The target, a bacterial type II toxin-antitoxin system toxin of the RelE/ParE family: MAYRVDISIPALADAEDAYFWVKHHSPTTAGDWYEGLLSAINSLENSPLRCPLAPENADVTLEVRQLLYGKRQQQYRVLFGIEYDDEAGEQIVRVYRIWHSARRKATAEDIKEGHVKQGP

The starting binder, a 94-residue minibinder: MPLFIRNEDEVLELAKKELTPEEFAKELSKRLKEMAKKSGSSFVYFIFSFASYSDEKSGKPYPSAVLVKTEDLNSERFLNFLKRVYKVLKKKLQ

Folding the sequences together gives this model.
């Protein structure tokens, strides 16, 4: 039984930032790298609980898991949780942030501030 | 770069027509698939921030998108999701 994979607007921006960072360093392969990132995120539609709890889980009340994608200088952490969509009456995977693995731990505010209501 | 296919305008355009939920879902799926084909992407971000609003107390209505494989845009599951989106959108448009 597959989960719907929702991506927060801040996580969408994170994904674009990741793409451009990789393109700066590996311009000919960035497109394929990005398609791989999306494929990895889409795989969360099946068995998302296979992914371990993220280190952030110690400091937040939400159960935050991580999926690692990429290698070395191009490794990113997909931070996500399983949430209930009241409107649809179903559980979903919601991606909160997509951060480079060298970046600091996300705070509760980083996870929740990914819930920005208004755009620019 | 096959990243974002902005689809809010397509959704709003179709919502103004007198369509059944089935007609809405099929037409929107078709348009999303055409847009994805032009971009060369295997995936589409379907933006549905207006559909993610739920209860004002439990809150949260925050902007969201669904990541969908281009090949799954006409799947029964995604079409059913689009029918639910239409129902919510029509309610907000009165």
């Amino acid at each position: 039984m597959a989960y719907r994979v929702d991506i927060s607007i801040p996580a969408l921006a994170d994904a674009e930032d990741a793409y451009f960072w990789v393109k700066h360093h590996s311009p000919t392969t960035a497109g394929d790298w990005y398609e791989g990132l999306l494929s990895a995120i889409n795989s969360l539609e099946n068995s998302p609980l296979r992914c371990p709890l993220a280190p952030e889980n110690a400091d937040v009340t939400l159960e935050v898991r991580q999926l690692l994608y990429g290698k070395r200088q191009q490794q990113y952490r997909v931070l996500f949780g399983i949430e209930y969509d009241d409107e649809a009456g179903e559980q979903i995977v919601r991606v909160y942030r997509i951060w480079h693995s060298a970046r600091r731990k996300a705070t509760a505010e980083d996870i929740k501030e990914g819930h920005v209501k208004q755009g620019p | 770069m096959p990243l974002f296919i902005r689809n809010e305008d397509e959704v709003l355009e179709l919502a103004k027509k007198e369509l059944t939920p089935e007609e809405f879902a099929k037409e929107l799926s078709k348009r999303l698939k055409e847009m994805a084909k032009k971009s060369g992407s295997s995936f589409v971000y379907f933006i549905f921030s207006f559909a993610s609003y739920s209860d004002e107390k439990s809150g949260k209505p925050y902007p969201s998108a669904v990541l969908v494989k281009t090949e799954d845009l006409n799947s029964e599951r995604f079409l059913n999701f689009l029918k639910r989106v239409y129902k919510v959108l029509k309610k907000k448009l009165q």

The site combines an exposed strand edge with a helical face. Binder residues Ala65 and Leu67 pair through their backbones with target Ile7 and Val5. Beside them, the binder's Phe43, Tyr45 and Leu67 cover a largely nonpolar patch around the target's Leu38, while its Arg77, Phe81 and Arg84 lie near the target's Ala2, Arg4 and Ala88. Nothing here is measured experimentally; all structures and binding effects are computational predictions.

The mutant p.Ala51Leu/p.Leu67Ile/p.Arg77His is strongly disfavored by the calculation and has no reliable pose. Binder Leu67 normally nestles among target Ile7, Leu38, Ile41 and Asn42. Isoleucine branches nearer the backbone and may fit poorly there, though the other mutations could also be responsible.

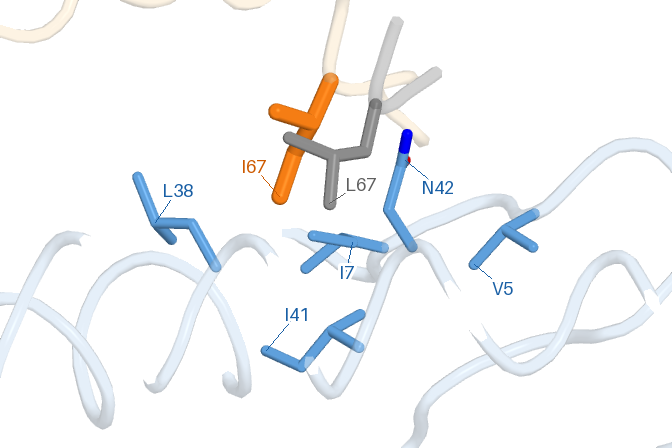
Close-up of p.Leu67Ile near target Val5, Ile7, Leu38, Ile41 and Asn42, with the old side chain gray, the new one orange and target residues blue. Here and below, any dashes link polar atoms that lie close in one sampled model; the text follows the consensus of the predictions, so the two can differ.

With p.Phe43Arg/p.Tyr62Val/p.Arg77Lys comes a large predicted loss, and the binder cannot be placed with confidence. Two binder aromatics disappear: Phe43 from the target's Leu38, Ser39 and Asn42, and Tyr62 from its Arg94 and His115. Reduced packing is a plausible cause.

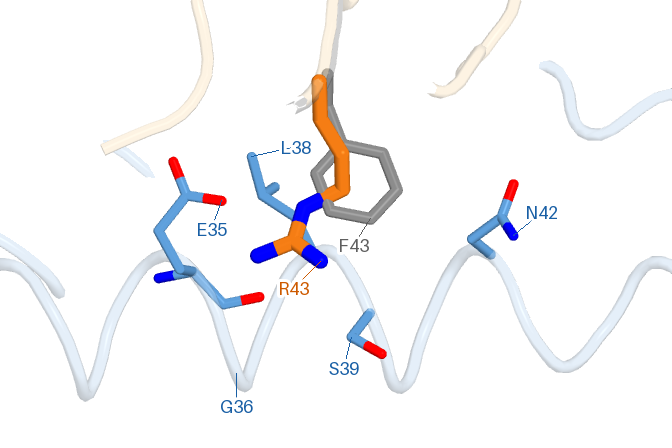
The p.Phe43Arg mutation, laid onto the earlier pose, beside target Glu35, Leu38, Ser39 and Asn42.

The mutant p.Ala51Leu/p.Tyr62Val/p.Lys69Pro is predicted to bind worse. The smaller binder Val62 keeps target His115 but loses Arg94, and binder Leu51 only grazes the surface. The pose shifts, breaking hydrogen bonds to the target's Glu35 and Ala2.

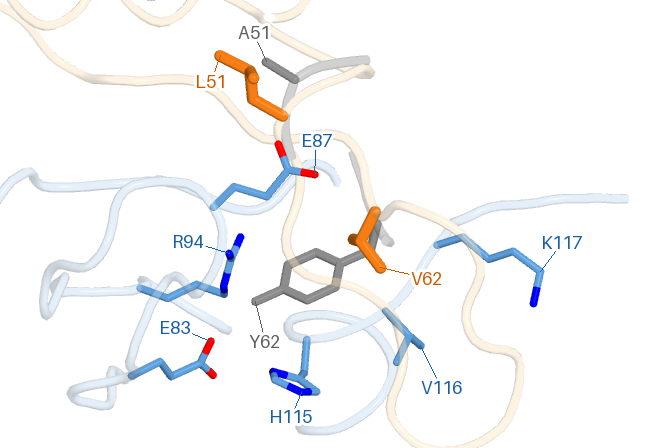
Mutations p.Tyr62Val and p.Ala51Leu near target Glu87, Arg94 and His115.

For p.Phe48Tyr/p.Phe50Tyr, the modelled interaction gets stronger, and this becomes the running best. Binder Phe48 hardly reached target Arg4 and Asp6; tyrosine's hydroxyl allows hydrogen bonds to both. Binder Tyr50 finds no steady partner, so position 48 is the likelier source of the gain. Elsewhere, binder Arg6 gains a salt bridge to target Glu16.

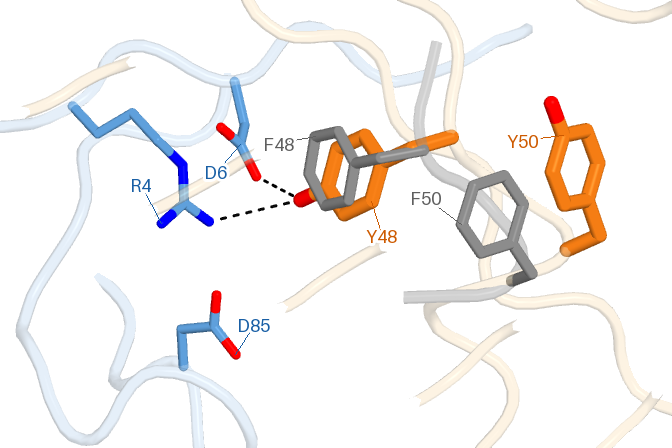
Mutations p.Phe48Tyr and p.Phe50Tyr with target Arg4, Asp6 and Asp85.

The mutant p.Phe4Trp/p.Ser52Lys leaves predicted binding about the same and is not kept. The binder's larger ring trades target Glu16, Tyr19 and Tyr34 for Leu12. A salt bridge to target Glu90 appears as the one to Glu16 goes, so the changes may cancel.

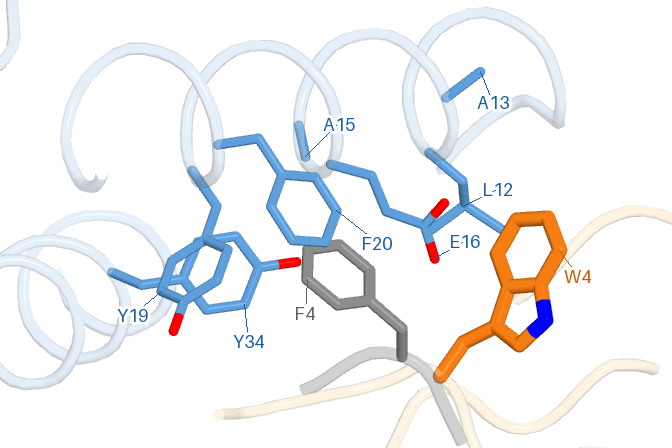
The p.Phe4Trp mutation among target Leu12, Glu16, Tyr19 and Tyr34.

By the model, p.Phe43Leu/p.Leu67Lys is far less likely to bind, and no dependable pose emerges. Both binder positions cover target Leu38. One loses its ring and the other brings a charge among nonpolar side chains, where shedding water is probably costly.

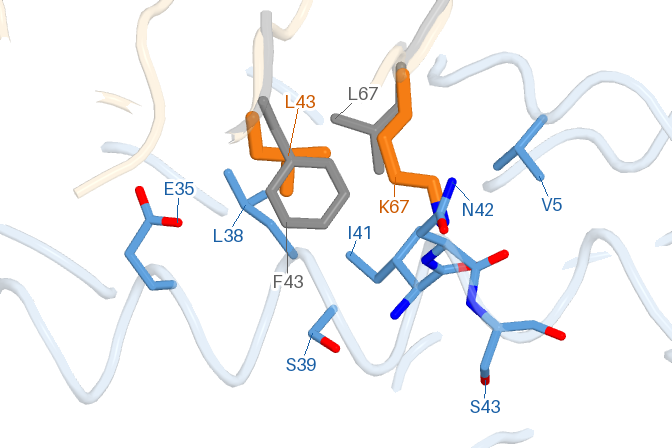
Mutations p.Leu67Lys and p.Phe43Leu, laid onto the earlier pose, near target Val5, Leu38, Ile41 and Asn42.

The calculation disfavors p.Arg6His/p.Pro61Ile/p.Arg84Lys. Binder His6, shorter and mostly neutral, drops the salt bridge to target Glu16, and nearby binder Phe4 leaves target Glu16 and Tyr34. Binder Lys84 only brushes the target, and Ile61 makes no lasting contact. The loosened amino-terminal loop may explain the loss.

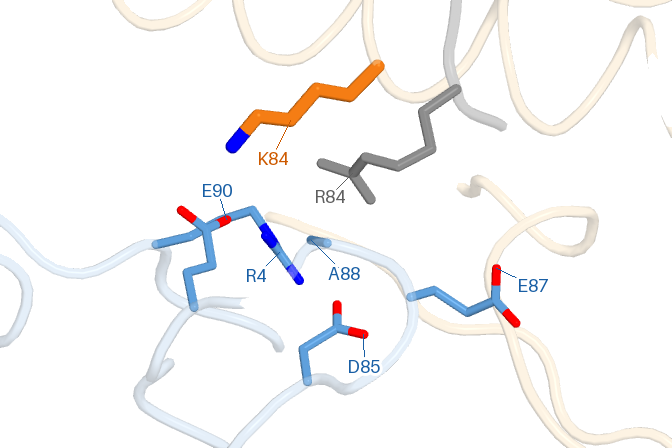
The p.Arg84Lys mutation near target Arg4, Ala88 and Glu90.

The mutant p.Pro63Tyr/p.Ala65Gly/p.Arg84Leu is roughly neutral in the calculation and is set aside. Binder Gly65 still pairs with target Ile7, a bond that needs no side chain. In a shifted pose, binder Tyr63 exchanges target Ile9 for Gly119 and Pro120. Binder Leu84 removes a positive charge from beside target Arg4, perhaps offsetting lost contacts.

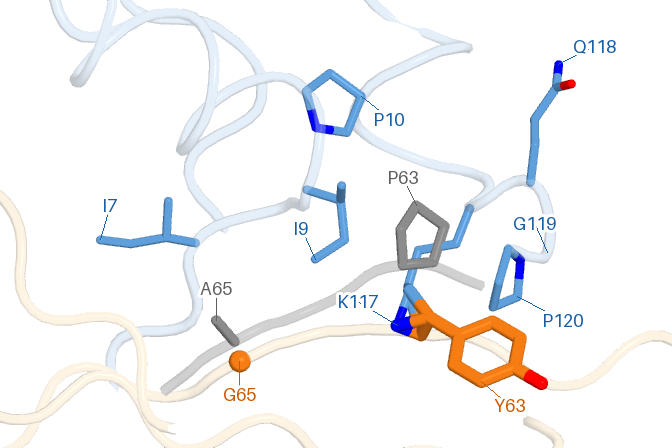
Mutations p.Pro63Tyr and p.Ala65Gly with target Ile7, Ile9, Gly119 and Pro120.

With p.Phe4Leu/p.Phe43Arg/p.Tyr45Phe, the modelled interaction gets weaker. Binder Arg43 forms a salt bridge with target Glu35 and a hydrogen bond with Asn42, but binder Ser41 and Ser42 lose their bonds to Glu35. The target's Tyr34 loses both its hydrogen bond to binder position 45 and its packing against position 4. The new charge pair apparently cannot compensate.

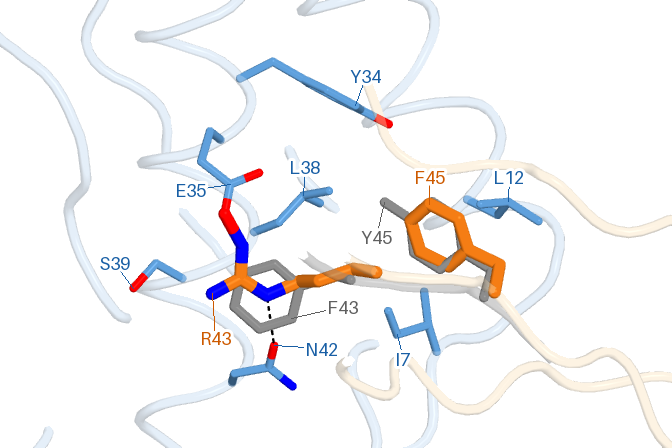
Mutations p.Tyr45Phe and p.Phe43Arg near target Tyr34, Glu35, Leu38 and Asn42.

Predicted binding is essentially unchanged for p.Leu3Phe/p.Val66Arg/p.Arg84Lys, so the running best stands. Binder Phe3 settles against target Tyr19 and Tyr34, Arg66 lies on target Arg4 as valine did, and Lys84 bonds to the backbone of target Ala88. Lost contacts with target Glu16 and Leu12 may balance these additions.

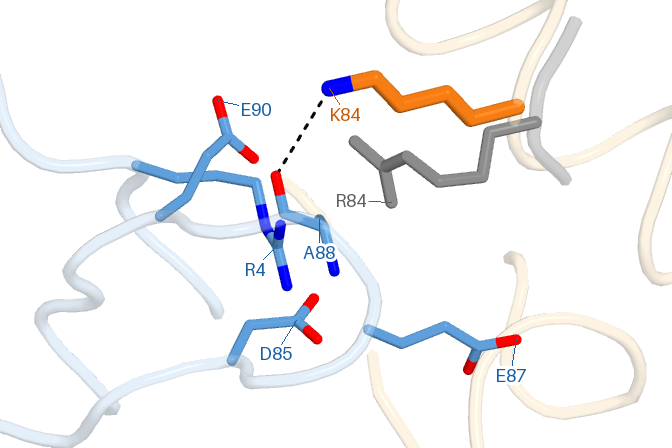
The p.Arg84Lys mutation beside target Glu87, Ala88 and Glu90.

The mutant p.Phe43Leu/p.Ser64Ile/p.Val66Ile is predicted to bind much worse, with no trustworthy pose. Binder position 43 again lacks its ring, and Ile64 cannot make the side-chain hydrogen bonds that serine offers target Asp6 and Arg94. Either could matter.

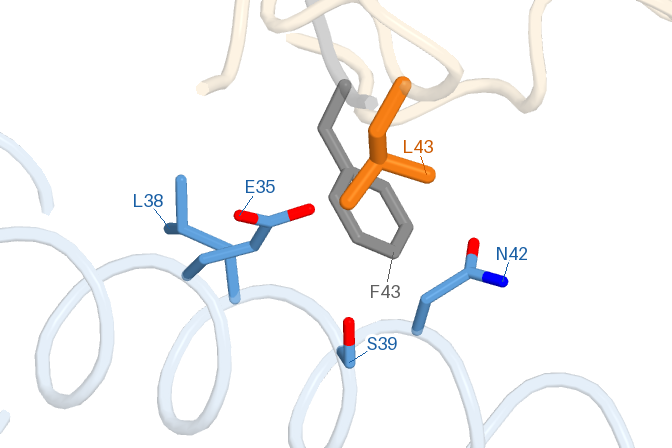
The p.Phe43Leu mutation near target Glu35, Leu38, Ser39 and Asn42.

A predicted loss follows p.Phe4Arg/p.Ala51Pro/p.Val66Ile. Binder Phe4 rested on target Glu16, Tyr19 and Tyr34, whereas arginine finds no stable contact despite the nearby acid. Binder Ile66 stays on target Arg4, but polar links to target Glu16 and Glu35 disappear. This patch seems to prefer a ring to a charge.

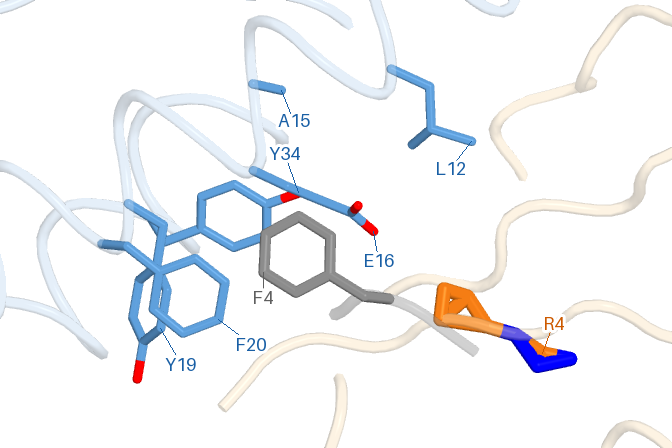
The p.Phe4Arg mutation with target Glu16, Tyr19, Phe20 and Tyr34.

The calculation heavily disfavors p.Phe43Arg/p.Ser52Gln/p.Lys69Phe and leaves its placement uncertain. Binder Phe43 and Lys69 both rest on target Asn42, so replacing them together may disrupt that edge of the site.

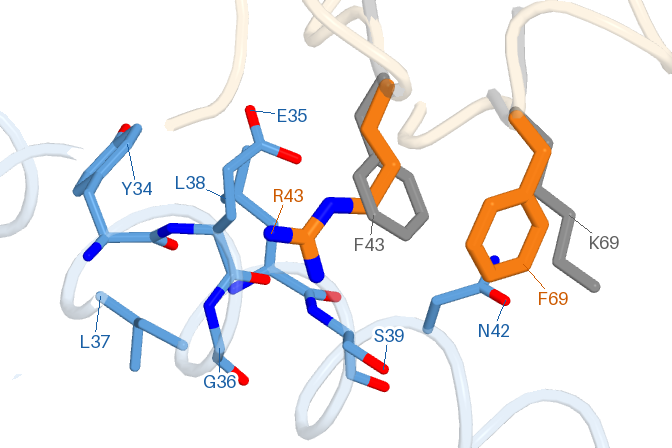
Mutations p.Phe43Arg and p.Lys69Phe, laid onto the earlier pose, near target Leu38, Ser39 and Asn42.

The mutant p.Phe43Tyr/p.Tyr45Pro/p.Ser54Lys is predicted to bind better and becomes the running best. Binder Tyr43 preserves the ring's packing on target Leu38, Ser39 and Asn42 and adds a hydrogen bond to Ser39, a plausible benefit. Binder Lys54 merely skims target Val116. Binder Pro45 retains only target Leu12, giving up Ile7, Tyr34 and Leu38; the contacts do not explain why this is tolerated.

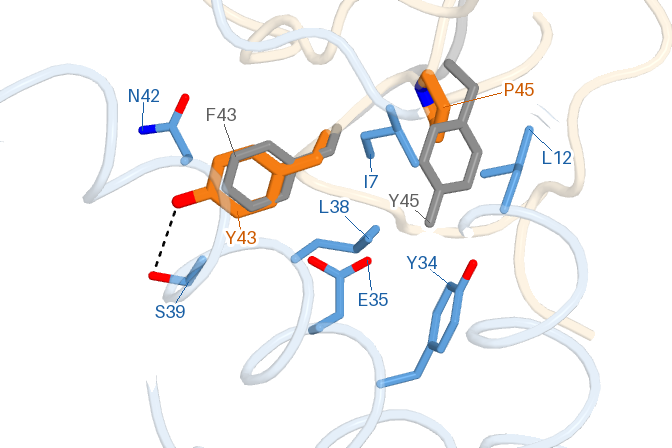
Mutations p.Phe43Tyr and p.Tyr45Pro among target Leu12, Tyr34, Leu38, Ser39 and Asn42.

The calculation favors p.Tyr50Arg/p.Ser52Gly/p.Lys92Gln, which is carried forward. Binder Arg50 replaces packing on target Glu87 with a salt bridge to Glu83, while lying against the like-charged Arg94. Binder Gly52 and Lys54 now pair with the backbones of target Gln118 and Val116, and binder Tyr53 covers target His115 and Lys117. Glycine's flexibility may permit this added strand pairing, but its share cannot be separated from arginine's. Binder Gln92 has no steady contact.

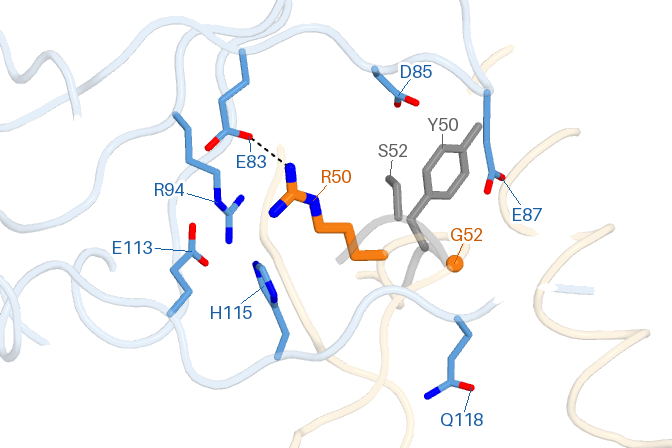
Mutations p.Tyr50Arg and p.Ser52Gly with target Glu83, Arg94, His115 and Gln118.

For p.Ile47Val/p.Arg50Met/p.Lys69Ile, the modelled interaction gets far weaker and no convincing pose remains. Binder Met50 cannot form the salt bridge to target Glu83, Val47 has less reach toward target Leu12, and Ile69 puts a branched hydrocarbon beside polar target Asn42. Any of these may contribute.

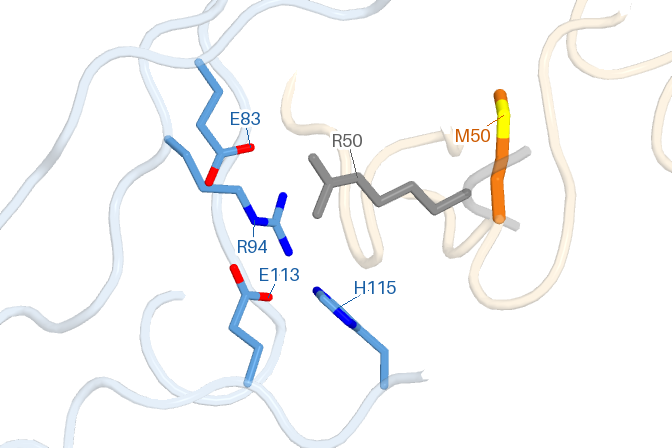
The p.Arg50Met mutation, laid onto the earlier pose, near target Glu83 and Arg94.

The best design overall carries p.Phe43Tyr/p.Tyr45Pro/p.Phe48Tyr/p.Phe50Arg/p.Ser52Gly/p.Ser54Lys/p.Lys92Gln. It has a confidently modelled interface and is predicted to bind far better than the start.

Its sequence: MPLFIRNEDEVLELAKKELTPEEFAKELSKRLKEMAKKSGSSYVPFIYSRAGYKDEKSGKPYPSAVLVKTEDLNSERFLNFLKRVYKVLKKQLQ

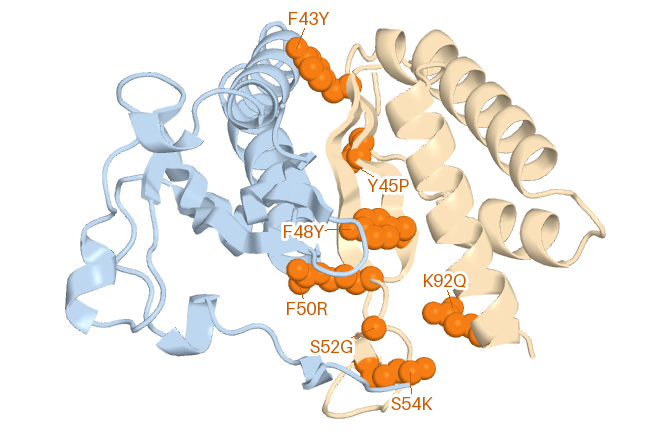
The whole final complex, with the target pale blue, the binder pale orange and side chains that differ from the start as orange spheres.

The predictions favor a binder that pairs its backbone with two target segments, Val5 to Ile7 and Gly114 to Gln118, with glycine at binder position 52 beside the second. Around the target's Leu38 they favor leucine at binder position 67 and an aromatic ring at 43, tyrosine in the best design. An aromatic at binder position 4 suits the target's amino-terminal helix around Leu12 to Tyr19. The polar surface is matched by binder Tyr48 at target Arg4 and Asp6, binder Ser64 at target Asp6 and Arg94, and binder Arg50 at target Glu83.

The model argues against leucine or arginine at binder position 43, isoleucine or lysine at 67, valine at 62, and replacing Lys69 with a nonpolar residue. Positions 63, 65 and 84 appear more forgiving. Every mutation was tested alongside others, so these preferences remain inferences.